# Mutations in a minibinder against a Lysobacter PilZ domain-containing protein

Target, a PilZ domain-containing protein from Lysobacter: MTTEGNETGGRRAPRQAVDVLVPVVNAMTQRAMGLTRDISRGGMKMQVVEPLVDQALYQVRMELPMGEGRLPVEAGAQVVRQQREPDGAVLVGLRFVHLETAHRERLGDWLLASGVDAGTS

Starting binder, 94 residues: SGLIEKLKKFFKEAKEMSKEEIEELLEEMIEKAKELDSLKAKGFAEVLLIFKIFLKSGHLSVDKLIEVVYRAVEIYMSEEDVEKVKEAYEEAKQ

Structure prediction before any mutation:
Amino acid sequence: MTTEGNETGGRRAPRQAVDVLVPVVNAMTQRAMGLTRDISRGGMKMQVVEPLVDQALYQVRMELPMGEGRLPVEAGAQVVRQQREPDGAVLVGLRFVHLETAHRERLGDWLLASGVDAGTS
Amino acid sequence: SGLIEKLKKFFKEAKEMSKEEIEELLEEMIEKAKELDSLKAKGFAEVLLIFKIFLKSGHLSVDKLIEVVYRAVEIYMSEEDVEKVKEAYEEAKQ
Repeated sequence: MTTEGNETGGRRAPRQAVDVLVPVVNAMTQRAMGLTRDISRGGMKMQVVEPLVDQALYQVRMELPMGEGRLPVEAGAQVVRQQREPDGAVLVGLRFVHLETAHRERLGDWLLASGVDAGTS
Repeated sequence: SGLIEKLKKFFKEAKEMSKEEIEELLEEMIEKAKELDSLKAKGFAEVLLIFKIFLKSGHLSVDKLIEVVYRAVEIYMSEEDVEKVKEAYEEAKQ
């Protein structure tokens, strides 16, 4: 009996933070932006290859892996936080300010399938 | 193509390569992807660049690199190309 999926509400604990490593590309320039650290319905946190402009709006694109397929998601995202870590990493929090309906649905489907929405509030 | 051969080498050998050797191989794969002159290959090259940068900075482990490179192959390359590297990936995963 395996069981990552074992229902243990005990010390084994609720779901650990999801390690979401999805590349993010600037949809307007096609240039690499970074790699996600987490993704939620309302935004994401990512480590960026170079600093972004605080409060600026970026059109971002990512390919969310789901089974053997992928779910393309584009979003308008606003930089709401940016922090330099001691080791040089730049972490950016972004709020999604625009998603077309199809892309919002794909993101929702992905979050449900990945357990993020099922295990967190 | 030369990209497929480099991907097979990566999956077969990455766990035994030094970090610097992996970075060099990633750079070679990026160059080969750019030579293909297609939108998908260009996208693959950009994604590999992200992985190389984060490997170099210590924010991406080799085990995670193996996983995300294969995922990128599934996204950006043909099913035929995926099949050519799948066995090497499965062995690397274990």

The site lies mainly on the target's strands, where Leu21, Pro23, Ala32, Gly34 and Leu35 form a largely nonpolar surface with the loop residue Val49. Binder helix 3 covers it with Val47, Ile50, Phe51, Ile53 and Phe54. Binder His59, in the following loop, hydrogen-bonds to target Gln47 and Asp87, while helix 4 reaches target Leu21, Pro65 and Arg70.

All structures and binding effects described here are computed, not measured. Each round mutates the best design so far, called the parent sequence, and is compared with it.

## Round 1: E46D, F54W and R71Y

The calculation strongly disfavors E46D, F54W and R71Y together. In the parent sequence, Glu46 hydrogen-bonds to the backbone of target Ala32, Phe54 rests against target Gly34, Leu35 and Gln47 through Val49, and Arg71 meets target Pro65. The variant cannot be placed reliably on the target, and no single mutation can be blamed.

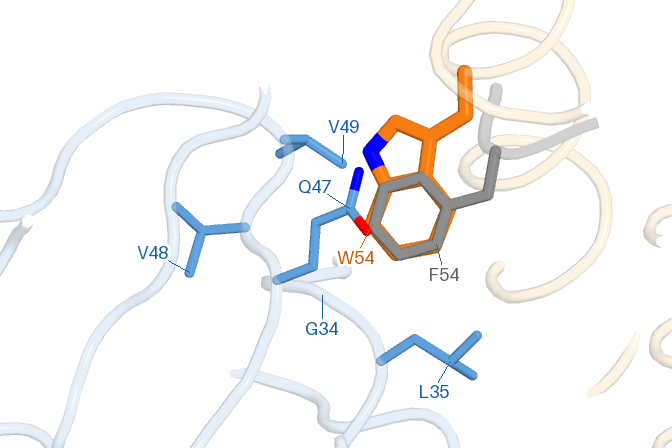
F54W beside target Gly34, Leu35, Gln47, Val48 and Val49, with the old side chain gray, the new one orange and target residues blue. Each close-up shows one of several predicted models, with close polar atoms joined by dashes; the text goes by what most predictions agree on, which may be fewer bonds.

## Round 2: V47L

With V47L, the modelled interface improves greatly. The longer helix 3 side chain keeps target Pro23 and also reaches Ala32, probably filling this nonpolar patch better. The binder shifts: its Ile50 trades target Pro23, Gly34 and Leu35 for Val49, while its Leu60 and Val68 settle against target Leu35. V47L is carried forward.

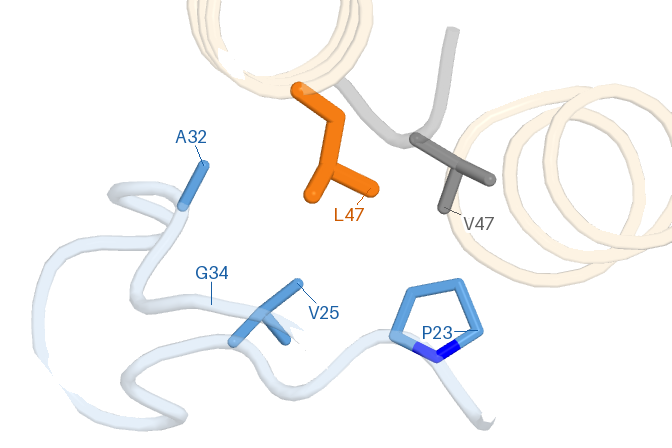
V47L with target Pro23, Val25, Ala32 and Gly34.

## Round 3: F54L

F54L, in helix 3, is disfavored by the calculation. Leucine retains target Leu35 and Gln47 but loses Val48 and Val49, suggesting that it cannot span the surface covered by the phenyl ring. The binder also shifts, and its His59 loses the hydrogen bond to target Gln47.

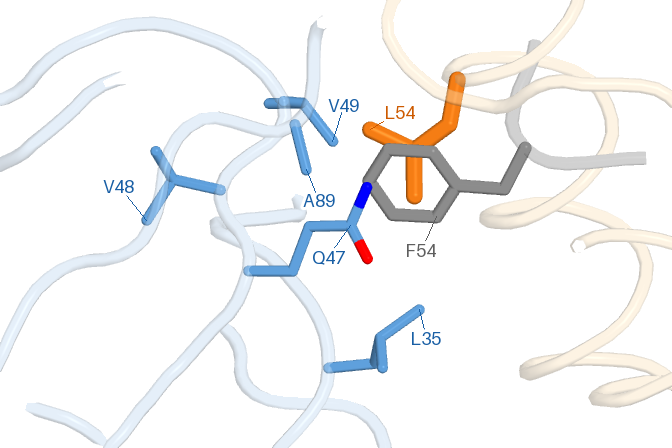
F54L with target Leu35, Gln47, Val48, Val49 and Ala89.

## Round 4: H59E, R71Y and E79N

The modelled interface deteriorates sharply under H59E, R71Y and E79N. Binder Glu59 forms a salt bridge with target Arg37 in place of histidine's contacts with target Gln47, Asp87 and Ala89. Binder Tyr71 keeps target Pro23 and exchanges Pro65 for Arg70, while Asn79, in helix 5, loses glutamate's salt bridge to that arginine. Their separate costs are unresolved.

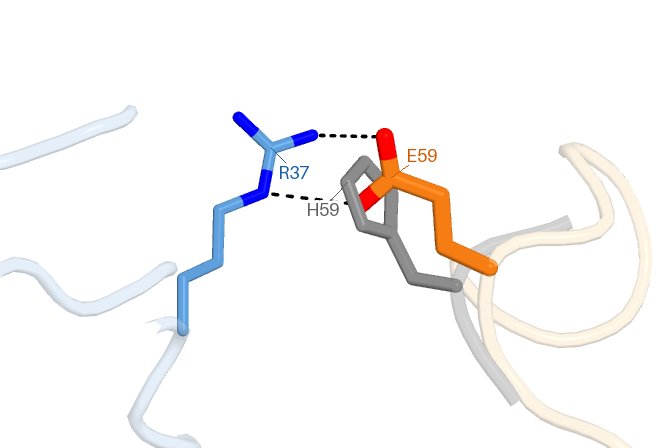
H59E with target Arg37, the old binder superimposed on the new pose.

## Round 5: H59A

The calculation also disfavors H59A. Alanine in this binder loop only grazes target Arg37 and Gln47. A methyl group cannot reproduce histidine's hydrogen bonds to target Gln47 and Asp87 or its broad packing surface, which plausibly explains the decline.

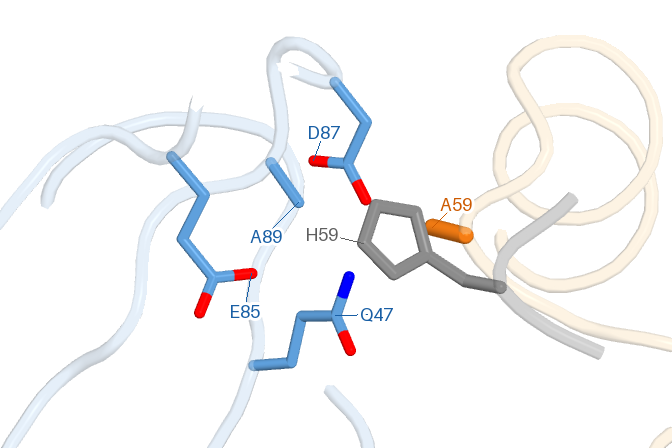
H59A with target Gln47, Glu85, Asp87 and Ala89.

## Round 6: K42R, S57K and V68A

Together, K42R, S57K and V68A are favored by the calculation, and all three enter the parent sequence. In helix 3, neither Lys42 nor Ser57 has a lasting target contact; Lys57 still has none, and Arg42 approaches the like-charged target Arg31. In helix 4, Ala68 keeps target Leu35 but releases Leu21. Binder His59 now bonds to the backbone of target Asp87. These contacts offer no clear explanation, and this round cannot apportion credit.

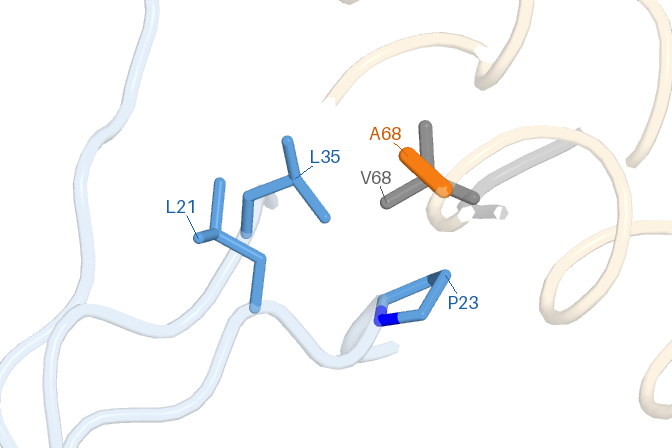
V68A with target Leu21, Pro23 and Leu35.

## Round 7: F54L

On the new parent sequence, F54L is strongly disfavored by the calculation. Of phenylalanine's target partners, Leu35, Gln47, Val48 and Val49, leucine keeps only Gln47. Hydrophobic character alone again appears insufficient without the ring's reach.

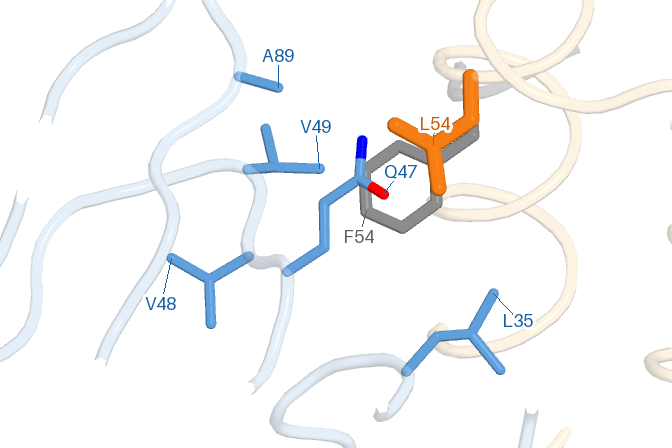
F54L beside target Leu35, Gln47, Val48, Val49 and Ala89.

## Round 8: E46R

E46R makes the modelled interface deteriorate severely. Glu46, in helix 3, lies against target Arg31, forms a salt bridge with it and hydrogen-bonds to the backbone of target Ala32. Arginine instead meets target Pro23 and Val25, with the binder differently placed. Reversing the charge probably removes a polar anchor that positions the helix.

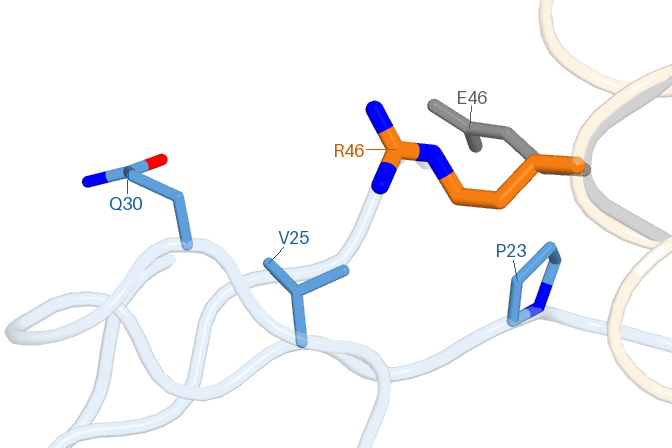
E46R with target Pro23, Val25 and Gln30, the old binder superimposed on the new pose.

## Round 9: L47Y

The calculation heavily disfavors L47Y. Tyrosine keeps leucine's contacts with target Pro23 and Ala32, adding Val25 and a hydrogen bond to the Val24 backbone. However, binder Phe51 loses target Pro23, and binder Leu60 and Ala68 lose target Leu35. The bulky ring may gain local contacts by propping up the rest of the interface.

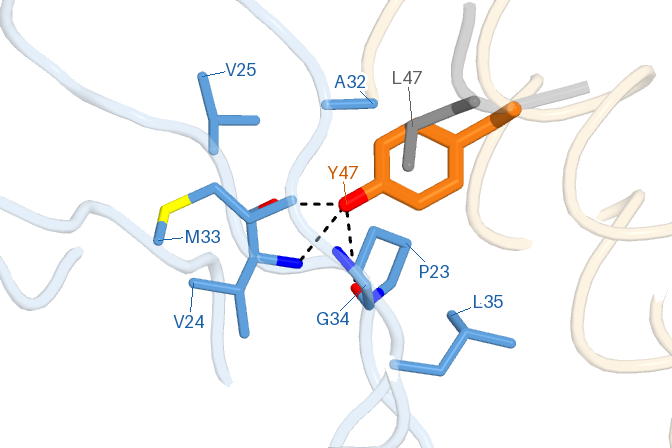
L47Y with target Pro23, Val24, Val25 and Ala32 through Leu35.

## Round 10: A68V

With the reversion A68V, the modelled interface deteriorates greatly. Alanine sits against target Leu35, whereas valine only brushes target Leu21 in a different binding arrangement. This isolates one mutation from round 6 and suggests that, with Arg42 and Lys57 present, a small side chain helps seat helix 4.

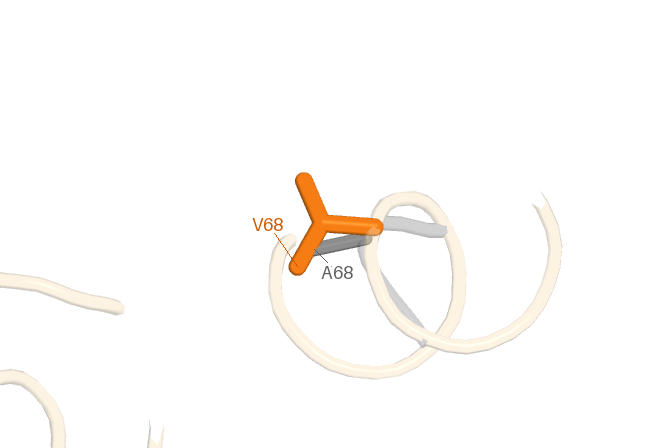
A68V, the old binder superimposed on the new pose, with no target residue near enough to draw.

## Round 11: E46Q, I50V and V82I

The combination of E46Q, I50V and V82I is strongly disfavored by the calculation. Binder Gln46 touches target Arg31 and Ala32 but lacks glutamate's salt bridge and hydrogen bond. Binder Val50 loses target Val49 and scarcely reaches Ala32. Ile82, in helix 5, gains only a glancing contact with target Arg70. Lost charge pairing and reduced packing could both contribute.

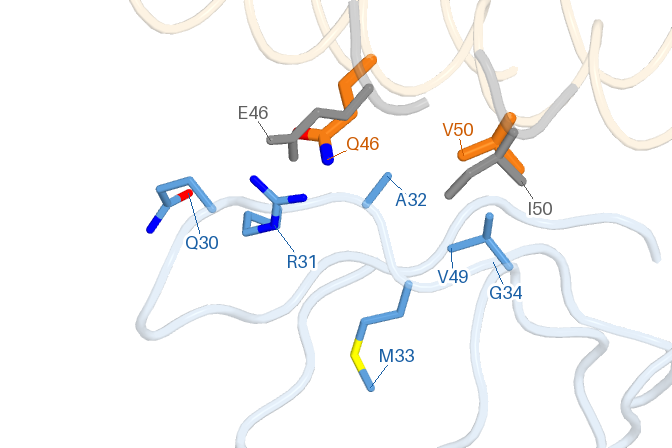
E46Q and I50V with target Gln30 through Gly34 and Val49.

## Round 12: F54M

The modelled interface deteriorates with F54M. Methionine preserves contact with target Leu35, Gln47 and Val48 but misses Val49. Its long, flexible chain seems to replace the ring only in part.

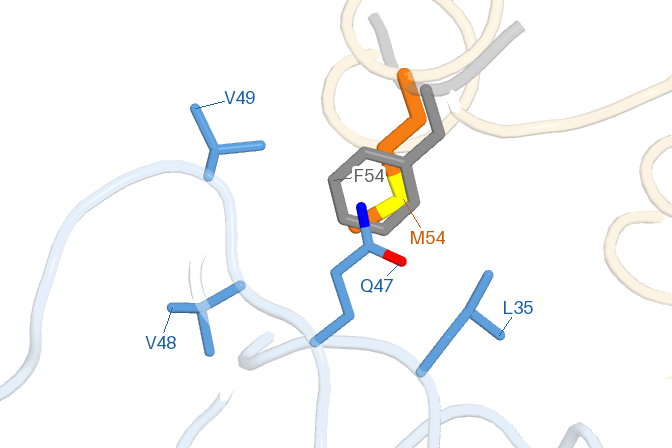
F54M with target Leu35, Gln47, Val48 and Val49.

## Round 13: F54Y

F54Y is disfavored by a wide margin in the calculation. Tyrosine keeps target Leu35 and Gln47 and hydrogen-bonds to the latter's backbone, yet loses Val48 and Val49. Accommodating the hydroxyl may draw the ring away from these nonpolar partners.

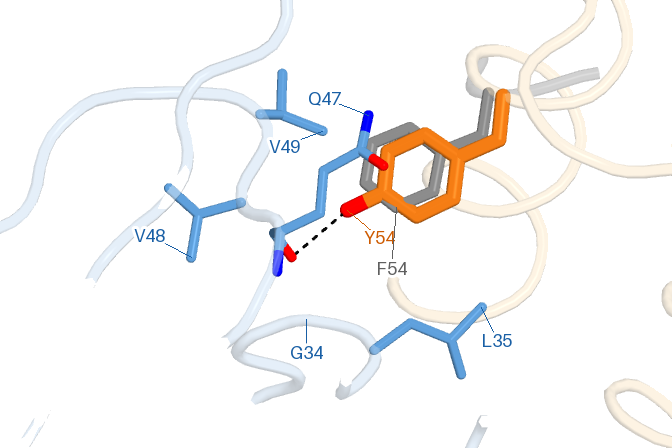
F54Y with target Gly34, Leu35, Gln47, Val48 and Val49.

## Round 14: E74N

The calculation disfavors E74N. Glu74, in helix 4, lies against target Arg70 and forms a salt bridge with it. The shorter, neutral asparagine holds no persistent target contact, and the binder sits differently. The cost may reflect the lost contact or the rearrangement, rather than charge itself.

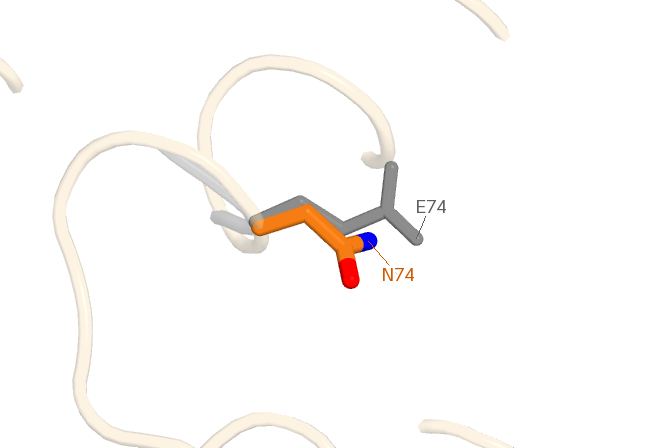
E74N, the old binder superimposed on the new pose, with no target residue near enough to draw.

## Round 15: Y76F

Y76F leaves the modelled interface about as good as before and is not retained. The helix 4 ring still meets target Val25, but its contact with target Gln30, including a hydrogen bond to the backbone, disappears. The hydroxyl therefore seems to contribute little.

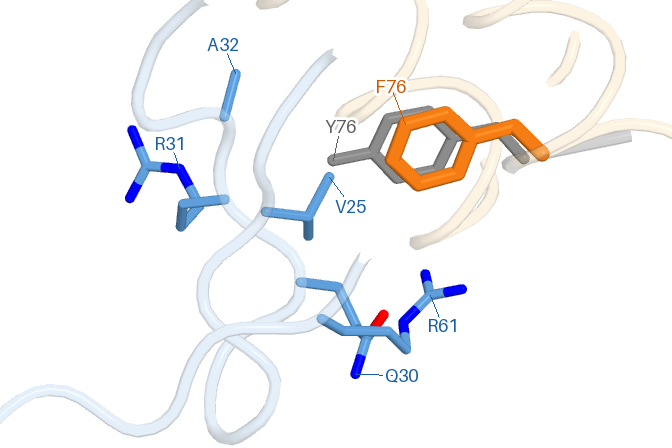
Y76F with target Val25, Gln30, Arg31, Ala32 and Arg61.

## Round 16: A72K

A72K is heavily disfavored by the calculation. Ala72, in helix 4, makes only light contact with target Pro23, and the lysine variant yields no dependable complex. A long, charged side chain may not fit beside this nonpolar surface, though no contacts are available to confirm this.

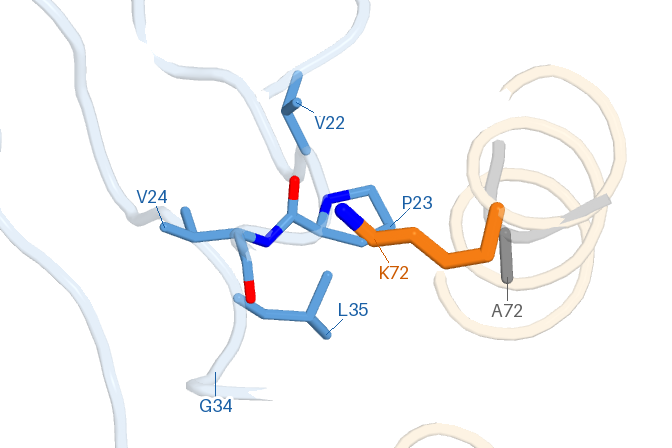
A72K with target Val22, Pro23, Val24, Gly34 and Leu35, the variant superimposed on the earlier design's pose.

## Round 17: G43I

The modelled interface improves with G43I, which joins the parent sequence. Like glycine, isoleucine only skims target Gln30 and Ala32, though it also brushes Val25. Binder Arg42 gains a hydrogen bond to the target Gln30 backbone, Ile50 gains target Gly34, and His59 now bonds to target Gln47 through its own backbone. Binder Phe51 and Phe54 lose target Pro23 and Leu35, respectively. The benefit may come from these adjustments, or from stiffening helix 3 by replacing glycine.

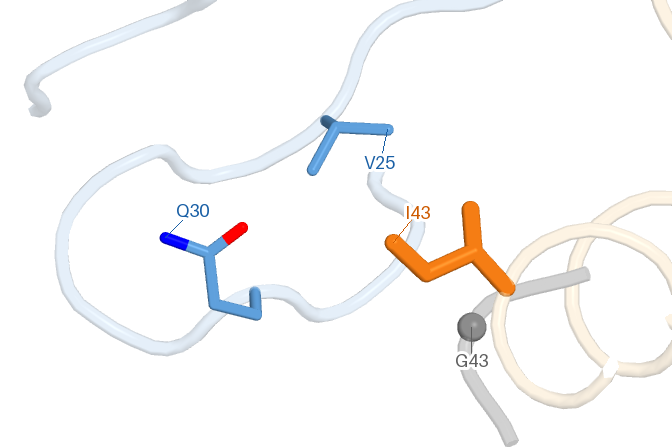
G43I with target Val25 and Gln30.

## Round 18: S61N

The calculation is essentially indifferent to S61N, and the parent sequence stays. Neither serine nor asparagine at this loop position engages the target steadily, consistent with a neutral exchange of small polar residues.

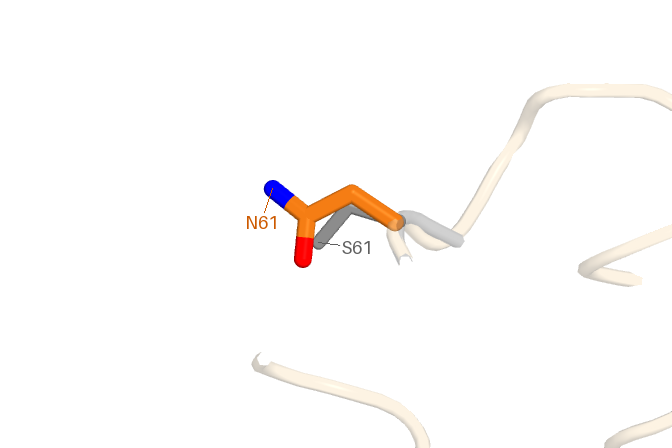
S61N, with no target residue near enough to draw.

## Round 19: E74V

E74V is neither favored nor disfavored to any real extent and is not kept. In this parent sequence, Glu74 bonds to target Arg70 through its own backbone, as valine also does. Binder Arg71 gains a hydrogen bond to the target Leu21 backbone. The salt bridge seen in round 14 is already absent, which may explain why glutamate is now replaceable.

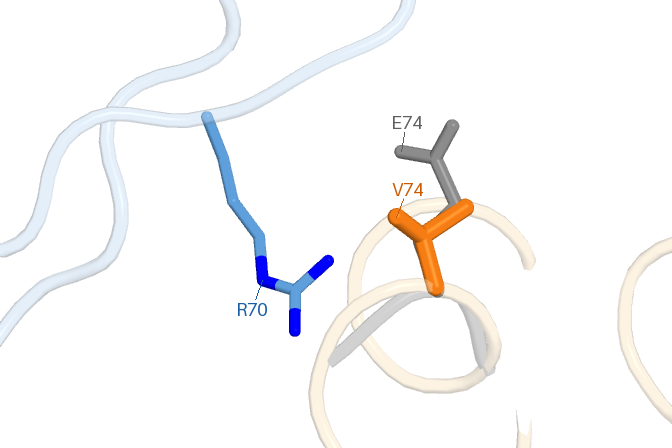
E74V with target Arg70.

## The design with K42R, G43I, V47L, S57K and V68A

The best design overall comes from round 17: SGLIEKLKKFFKEAKEMSKEEIEELLEEMIEKAKELDSLKARIFAELLLIFKIFLKKGHLSVDKLIEAVYRAVEIYMSEEDVEKVKEAYEEAKQ

The calculation strongly favors it over the starting binder, and its interface is predicted with confidence.

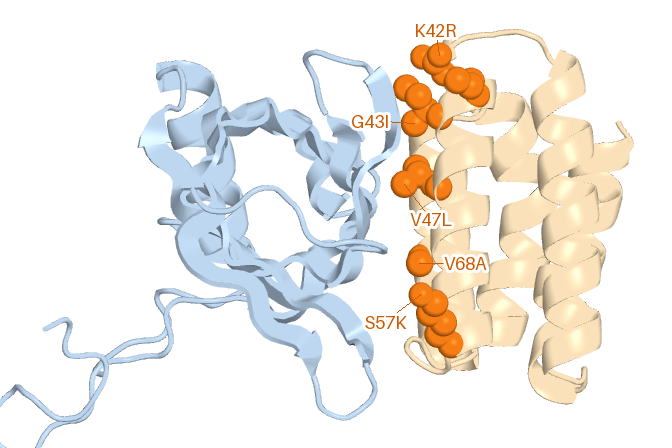
The final complex, with the target pale blue, the binder pale orange and side chains that differ from the start as orange spheres.

## What this target wants from a binder

The predictions favor a closely fitted nonpolar face on binder helix 3. Leucine at position 47 covers target Pro23 and Ala32 and outperforms both valine and tyrosine. Phenylalanine is preferred at position 54, against target Gln47, Val48 and Val49; leucine, methionine and tyrosine all lose Val49 and fare worse. Binder Ile50, Phe51 and Ile53 complete this face, though none is tested alone, and isoleucine is preferred to glycine at position 43.

Around this core, the predictions favor binder Glu46, paired with target Arg31 and the Ala32 backbone, and binder His59, beside target Gln47 and Asp87 through Ala89. On helix 4, they favor alanine over valine at position 68 and over lysine at position 72.

Binder Ser61 and the Tyr76 hydroxyl appear dispensable, while tolerance at position 74 seems to depend on the replacement or the parent sequence. The changes to avoid, by these predictions, are a positive charge at binder position 46, loss of His59, added bulk at positions 68 and 72, and tyrosines at positions 47 or 54 that gain a hydrogen bond at the expense of nonpolar packing.